# Edits to an antibody Fv against a DUF2442 domain

The starting design was an antibody Fv modelled against a largely β-strand surface of a DUF2442 domain-containing protein from Flavobacterium. All structures and binding outcomes described here were predicted by computation, and none was measured in an experiment.

Target sequence: MLKVTRIVEINQYTLTCEFDSGAVKKLDILPLIENQKHLNGVASLKNKTLFDQVAVGPMGEVFWPNIVNSKSGDVWNYDISPEYVFFHGSDID

Starting design: VH: EVQLVESGGGLVQPGGSLRLSCAASGFTFSLASIHWVRQAPGKGLEWVASIYISTDYISYADSVKGRFTISADTSKNTAYLQMNSLRAEDTAVYYCAREDYNYGSGGTLIGFAYWGQGTLVTVSS VL: DIQMTQSPSSLSASVGDRVTITCRASQSILSFFFAWYQQKPGKAPKLLIYSASNLQSGVPSRFSGSRSGTDFTLTISSLQPEDFATYYCQQIRSKSPYTFGQGTKVELK

In silico complex, binder last:
């Protein structure tokens, strides 16, 4: 199973991620933030203070805590699958 | 302020066991990594084990695989190194360390920016 | 595994000398995964250089790091009395777990 092991660089809205395979991928998050009009709260990630709270989750996903507001009023993480980062990211190594 | 404090070192006979603790404060422990590095008297640095706490991604040096176990307890902000089947060559000062990241404009992986004071383990008859 | 080979193992130098220490990786590694440390007797190591060439906060500007292929270099432009210490390189890729070089002792001539 493909997993991000750590985020080795944040440059503006671009993440550089190391994978358990040894691959290193770079992905610009800004288009995802701007194009997620259906998920309430994701636009707040343009705030660098919130964006820089990015971390790696238990399944190797990249996530931001407490970003998405559900229809029931709950607040959830916004996350990106490791597969998305791997296949849409640009190779560095 | 980030702090790492090792404890649990001491004198132990070959074949014995010892558990080291690395008490952490000043950062979000559950999203961090903790690393054990040892140094035998008069010798260089040797990486021993690492845990990335959120993913439970664990690695060991070949010299300790099967004998040492790294773990973390997020309720206590403490990482542990359980050392079993100890040998004379395990005699060393054991440090715990944490990776840092310079997140902000141009943030990047910094490496082991924070180290504890070390705890001495002596394996001798 | 990625092996890190430092040279020299030791050197003698005078205050004011330019000192150069080399670390060779057995495989290519990105600069993100390379660091230099200083250690004085009885103390924990201190991070000097991260990402091959970036100075850690509080490290004097006489220290610099560079990379050429698989060779990484630590330079002290004008050695000071507090710089007599042992220096270690380290690779920090999570897949090929952390490897330190064997160390370079810098001694007063």
């Amino acid at each position: 199973m493909l997993k991000v092991t750590r985020i080795v660089e944040i440059n503006q809205y671009t993440l550089t991620c190391e994978f358990d395979s040894g691959a290193v991928k770079k992905l610009d998050i800004l288009p995802l933030i701007e194009n997620q009009k259906h998920l309430n709260g994701v636009a707040s990630l343009k705030n660098k203070t919130l964006f820089d709270q990015v971390a790696v989750g238990p399944m190797g996903e990249v996530f931001w805590p407490n970003i998405v507001n559900s229809k029931s009023g709950d607040v959830w993480n916004y996350d990106i699958s490791p597969e998305y980062v791997f296949f849409h990211g640009s190779d560095i190594d | 302020e980030v702090q790492l404090v090792e404890s649990g070192g001491g004198l132990v006979q070959p074949g014995g066991s010892l558990r080291l603790s690395c008490a952490a404060s000043g950062f979000t422990f559950s999203l961090a990594s903790i690393h054990w590095v040892r140094q035998a008297p008069g010798k260089g640095l040797e990486w021993v084990a690492s845990i990335y706490i959120s993913t439970d991604y664990i690695s060991y040096a070949d010299s300790v695989k099967g004998r040492f176990t790294i773990s973390a307890d997020t309720s206590k902000n403490t990482a542990y190194l359980q050392m079993n089947s100890l040998r004379a060559e395990d005699t060393a000062v054991y440090y715990c360390a944490r990776e840092d990241y310079n997140y902000g404009s141009g943030g990047t992986l910094i490496g082991f920016a924070y180290w504890g004071q070390g705890t001495l383990v002596t394996v001798s008859s | 595994d990625i092996q890190m080979t430092q040279s020299p193992s030791s050197l003698s130098a005078s205050v004011g000398d330019r000192v150069t220490i080399t670390c060779r990786a057995s495989q290519s590694i990105l600069s993100f995964f390379f660091a230099w440390y200083q250690q004085k007797p009885g103390k924990a190591p201190k991070l000097l250089i991260y990402s091959a060439s970036n100075l850690q906060s509080g490290v004097p500007s006489r220290f610099s790091g560079s990379r050429s292929g698989t060779d990484f270099t630590l330079t002290i432009s004008s050695l000071q009395p507090e710089d007599f210490a042992t220096y270690y390189c380290q690779q920090i890729r999570s897949k090929s777990p952390y490897t330190f070089g064997q160390g370079t002792k810098v001694e007063l001539k």

Numbering is sequential along each chain. Antibody residues are marked heavy or light, and unmarked residues belong to the target.

CDR-H3 ran alongside a target strand, with heavy G107 and heavy L109 making backbone hydrogen bonds to I10 and V8. Target R6 formed a salt bridge with heavy E99 and hydrogen bonds with heavy Y52 and the backbone of light I92. CDR-L1 covered V8, E18 and V24, while CDR-L3 reached T5, E18 and G22. Each round was compared with the reference, the best design up to that point.

## 1. Heavy S54M + heavy T55I

In CDR-H2, heavy S54 hydrogen-bonded to the V56 backbone, and heavy T55 only grazed V4 and V56 to P58. The variant was superior by the score and became the reference. Heavy M54 lay against G57 and P58, heavy I55 against T5 and P58, and heavy Y57 gained contact with D20. Larger nonpolar side chains probably covered the proline better than the small hydroxyl-bearing pair.

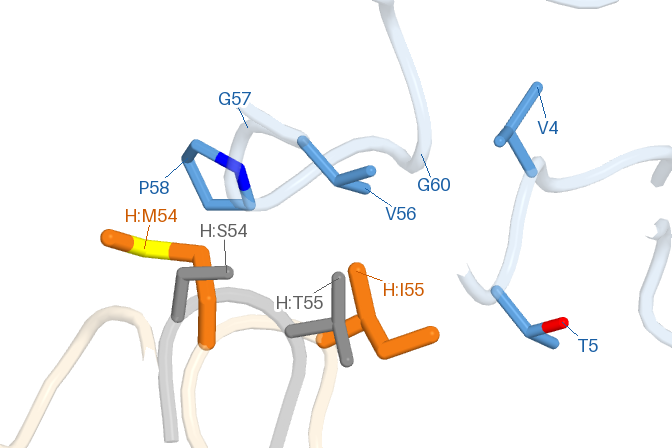
Heavy S54M + heavy T55I near target T5, V56, G57 and P58, with old side chains gray, new ones orange and target residues blue. Only one of the repeated predictions is pictured each time, with dashes for its possible hydrogen bonds; the text follows the consensus of the predictions, so the two can differ.

## 2. Heavy I55T

Heavy I55, which rested on T5 and P58, was returned to threonine. By the score, the reversion was inferior. Threonine made only glancing contacts, and heavy Y57 lost D20. This single edit showed that isoleucine contributed in its own right, probably through nonpolar packing.

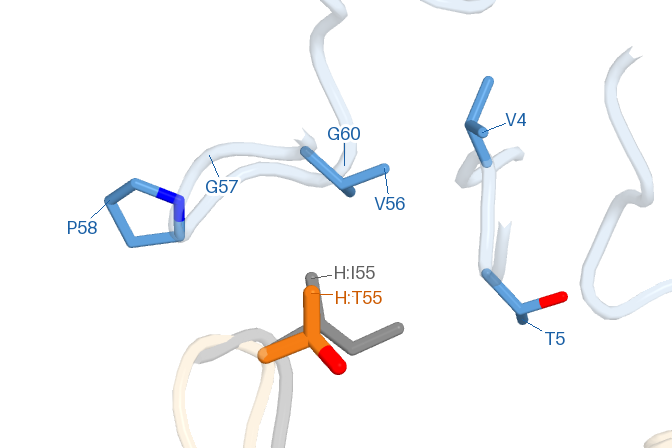
Heavy I55T beside target V4, T5 and P58.

## 3. Heavy I55W + heavy G106D

Tryptophan replaced the isoleucine on T5 and P58, and aspartate replaced a CDR-H3 glycine that brushed I10. The pair proved far inferior by the score. No reliable pose emerged, so contacts could not explain the result. Excess bulk or an added charge near acidic E9 may have been responsible.

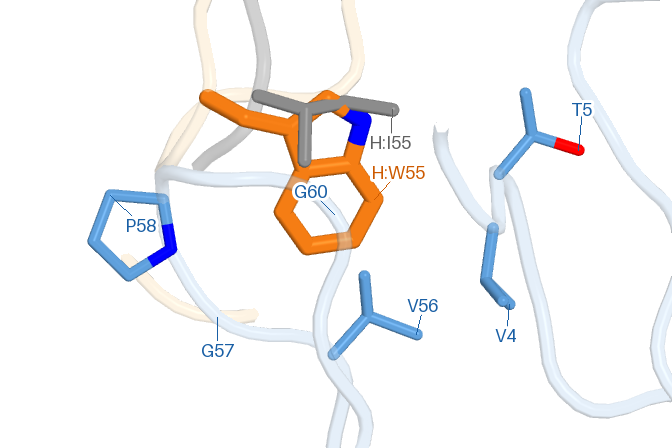
Heavy I55W, laid onto the earlier design's pose, near target T5, G57 and P58.

## 4. Heavy E99L + light K95R

Heavy E99 formed the salt bridge with R6, and light K95 of CDR-L3 lay on S21 and G22. This variant was inferior by the score. Leucine still touched R6, while arginine kept both lysine contacts and added a hydrogen bond to the S21 backbone. Leaving R6 without its countercharge plausibly outweighed that gain.

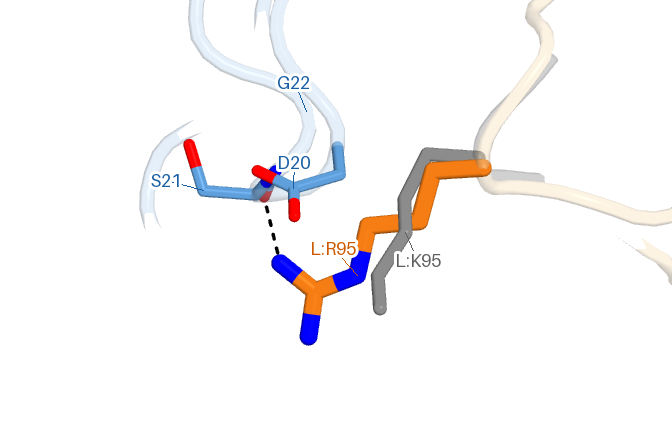
Light K95R next to target D20, S21 and G22.

## 5. Heavy E99Q + heavy T108N

The glutamate paired with R6 became glutamine, and heavy T108, in faint contact with V8 and E9, became asparagine. The score placed the result as inferior to the reference. Heavy Q99 hydrogen-bonded to R6, heavy N108 remained marginal, and light R93 lost a salt bridge with E18. A neutral amide seemed a poor substitute for the charge, although neither edit was tested alone.

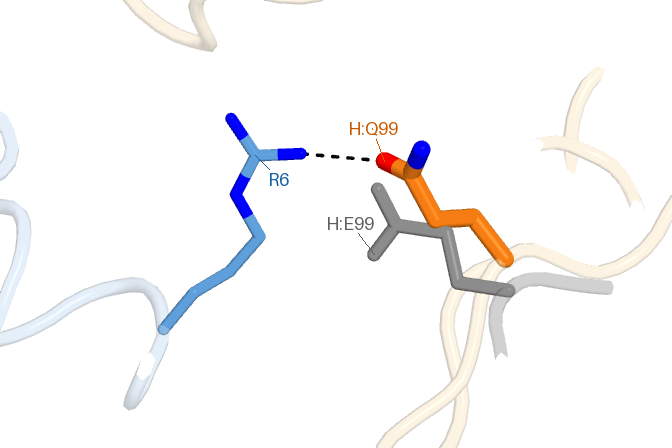
Heavy E99Q with target R6.

## 6. Heavy G106L + light F33Y

Heavy G106 skimmed I10, whereas light F33 of CDR-L1 sat against V8, E18 and V24. Together the edits were far inferior by the score. Leucine made little contact. Tyrosine hydrogen-bonded to E18 but left both valines, and the links from light R93 to E18 and light S94 to T5 disappeared. The added hydroxyl may have disturbed the polar network around E18.

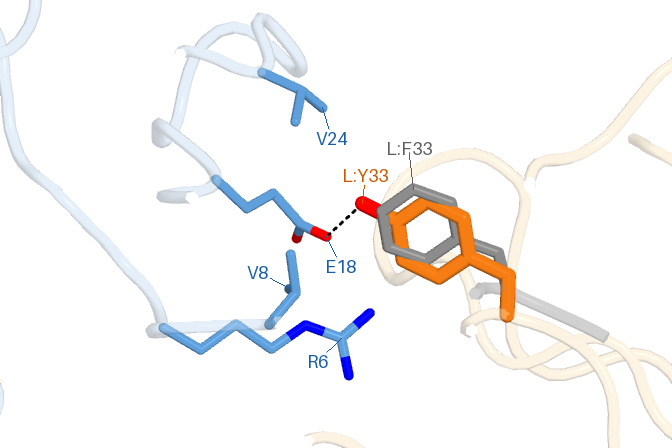
Light F33Y among target R6, V8, E18 and V24.

## 7. Heavy M54K + heavy E99D

Heavy M54 covered G57 and P58, and heavy E99 paired with R6. The outcome was inferior by the score. Lysine and aspartate preserved those contacts, but hydrogen bonds from heavy Y52 to R6 and heavy G107 to I10 were lost. The shorter acid may have shifted R6, or a charge may have suited the proline surface less than methionine did.

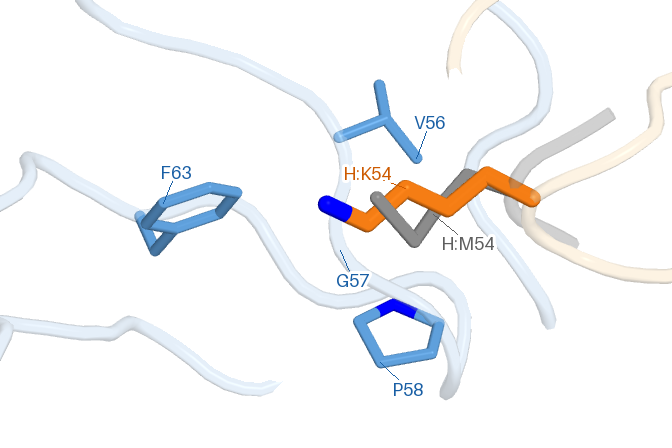
Heavy M54K near target V56, G57, P58 and F63.

## 8. Heavy Y52R + light L30I

Heavy Y52 of CDR-H2 lay against R6 and hydrogen-bonded to it, while light L30 touched target I92 and D93. The combination came out inferior by the score. Light I30 contacted target V24 and I92. Heavy R52 bonded to the T5 backbone but brought a positive charge close to R6, making repulsion a likely cause.

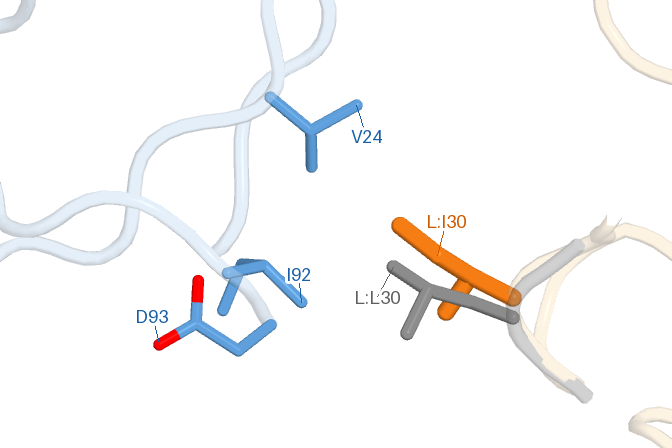
Light L30I beside target V24, I92 and D93.

## 9. Heavy G106L + light S94Y

Heavy G106 scarcely reached I10, and the hydroxyl of light S94 in CDR-L3 hydrogen-bonded to T5 and E18. Judged by the score, the variant was inferior. Leucine again added little. Tyrosine lay across T5, E18 and D20 and kept a backbone bond to E18, but this packing apparently did not repay the loss of the serine's side-chain bonds.

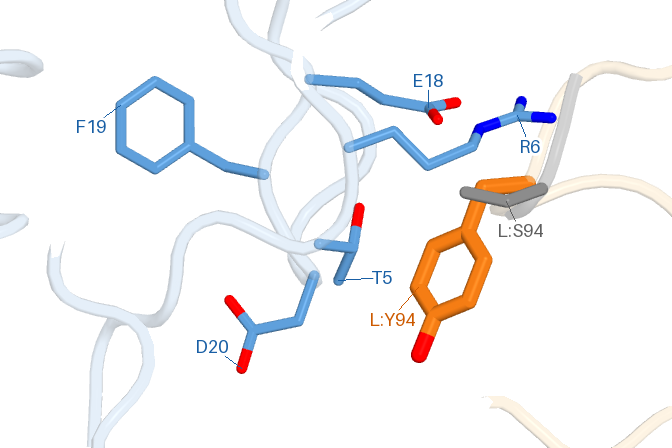
Light S94Y near target T5, E18 and D20.

## 10. Heavy L109S + light F33S

Heavy L109 met V8 through both backbone and side chain, and light F33 covered V8, E18 and V24. The double serine variant was far inferior by the score and could not be placed with confidence. Removing both hydrophobic partners of V8 probably dismantled a central patch, though their separate shares remained unknown.

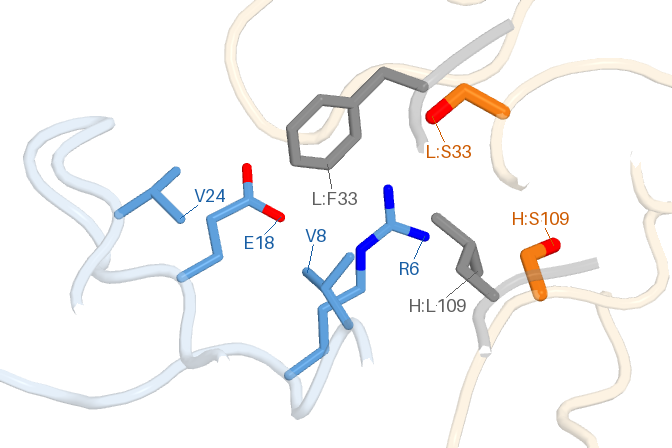
Heavy L109S + light F33S with target R6, V8, E18 and V24.

## 11. Heavy I55T + light I92P

Heavy I55 rested on T5 and P58, and light I92 of CDR-L3 bonded to R6 through its backbone. These edits gave a far inferior design by the score. Threonine again made only glancing contacts, while proline retained the backbone bond. The drop exceeded that of round 2, suggesting an extra cost from proline that the contacts did not explain.

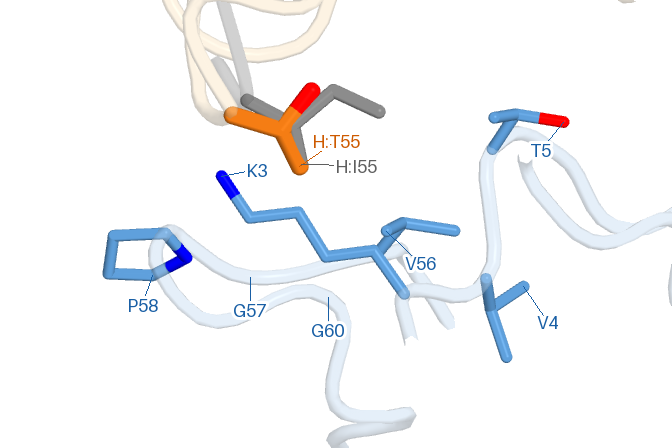
Heavy I55T near target K3, T5, V56 and P58.

## 12. Light L30D + light F33Y

Within CDR-L1, light L30 lay on target I92 and D93, and light F33 on V8, E18 and V24. The pair was inferior by the score. Aspartate made little contact, perhaps repelled by D93. Tyrosine kept V8 and bonded to E18, but light R93 and light S94 lost the same links as in round 6, again hinting at interference from the hydroxyl.

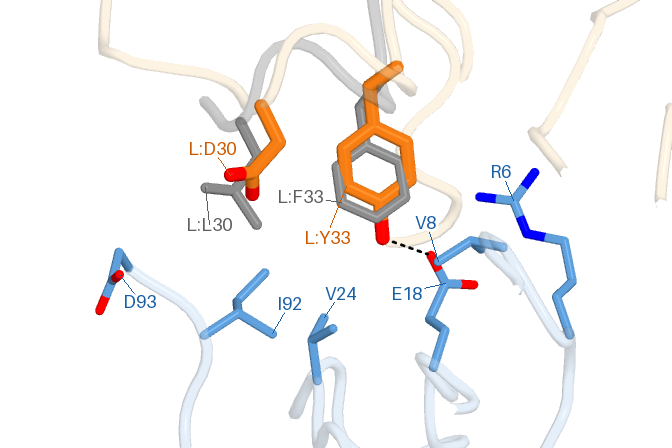
Light L30D + light F33Y with target V8, E18, V24, I92 and D93.

## 13. Light Y98G

Light Y98 of CDR-L3 made only marginal contact with R6. Its replacement was superior by the score and was carried forward as the reference. Glycine had no persistent target contact, but light S94 now pressed against R6, and light K95 left S21 and G22. Removing the ring may have let the loop settle differently around R6.

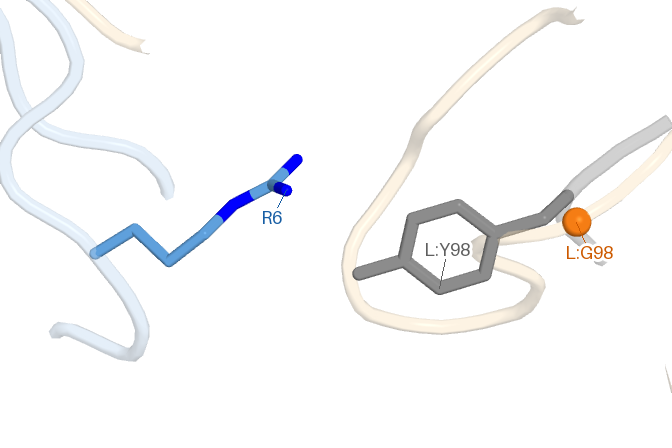
Light Y98G with target R6.

## 14. Heavy D100G + heavy Y103R

In CDR-H3, heavy D100 had no lasting contact with the target, and heavy Y103 just reached D52. By the score this variant was superior, and it became the reference. Glycine stayed clear of the target and arginine only brushed I10, but heavy Y101 gained a hydrogen bond to the I7 backbone. Heavy T108 switched its bond from the V8 backbone to E9, and heavy L31 regained contact with A55. A more flexible loop or a more positive charge near target acids may have helped; the edits were not separated.

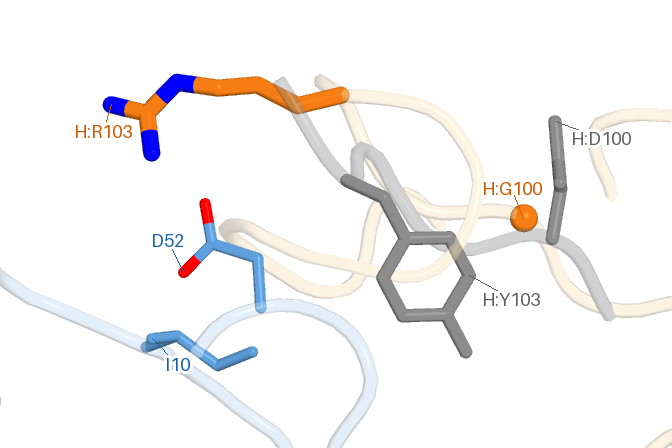
Heavy D100G + heavy Y103R with target I10 and D52.

## 15. Heavy G106K + light S94W

Heavy G106 grazed I10 and D52, while light S94 bonded to T5 and E18 and touched R6. The result was far inferior by the score. Lysine formed a salt bridge with E9, which lost its bond to heavy T108. Tryptophan covered T5, E18 and D20 without the serine's side-chain bonds, and heavy Y57 left T5. As in round 9, a large ring may have crowded this site.

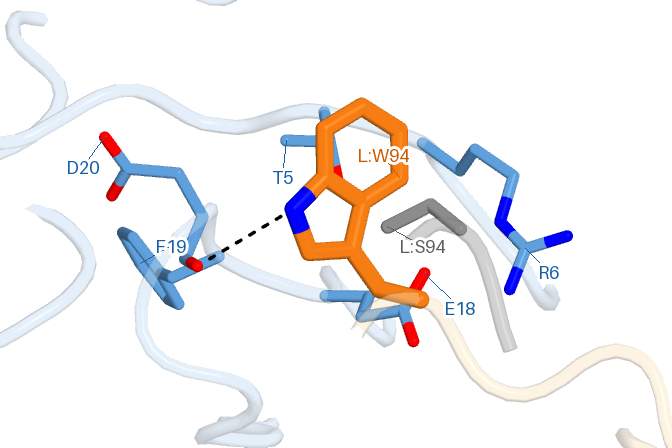
Light S94W near target T5, R6, E18 and D20.

## The final design and the target's preferences

The best design came from round 14 and carried heavy S54M + heavy T55I + heavy D100G + heavy Y103R + light Y98G. It was far superior to the start by the score, and its interface was predicted with confidence.

Final design: VH: EVQLVESGGGLVQPGGSLRLSCAASGFTFSLASIHWVRQAPGKGLEWVASIYIMIDYISYADSVKGRFTISADTSKNTAYLQMNSLRAEDTAVYYCAREGYNRGSGGTLIGFAYWGQGTLVTVSS VL: DIQMTQSPSSLSASVGDRVTITCRASQSILSFFFAWYQQKPGKAPKLLIYSASNLQSGVPSRFSGSRSGTDFTLTISSLQPEDFATYYCQQIRSKSPGTFGQGTKVELK

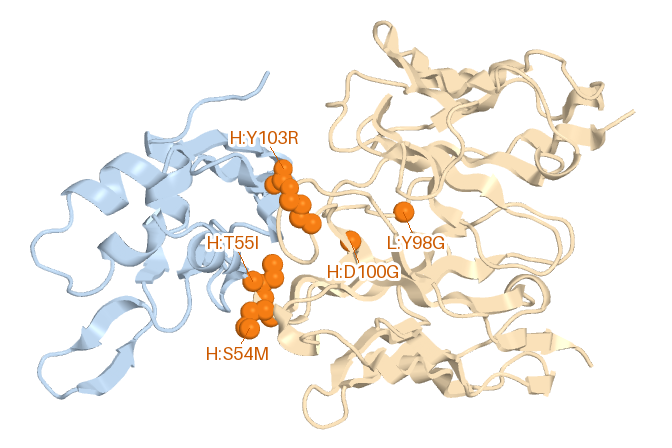
The whole final complex, with the target pale blue, the binder pale orange and side chains that differ from the start as orange spheres.

The predictions favored a binder that surrounded R6 with glutamate at heavy 99 and tyrosine at heavy 52, and that bridged T5 and E18 with a small serine at light 94. They favored CDR-H3 backbone pairing with V8 and I10, with leucine at heavy 109 and phenylalanine at light 33 covering V8. Near P58 they preferred medium-sized nonpolar side chains, most clearly isoleucine at heavy 55. Glycine at light 98 helped, apparently indirectly, as did glycine at heavy 100 together with arginine at heavy 103.

The predictions disfavored variants that neutralized or shortened heavy E99, put a positive charge beside R6, made light F33 more polar, or introduced proline at light 92. The same held for large rings at light 94 or heavy 55 and for replacements of heavy G106. All of these were tested alongside another edit, so each individual warning remained an inference.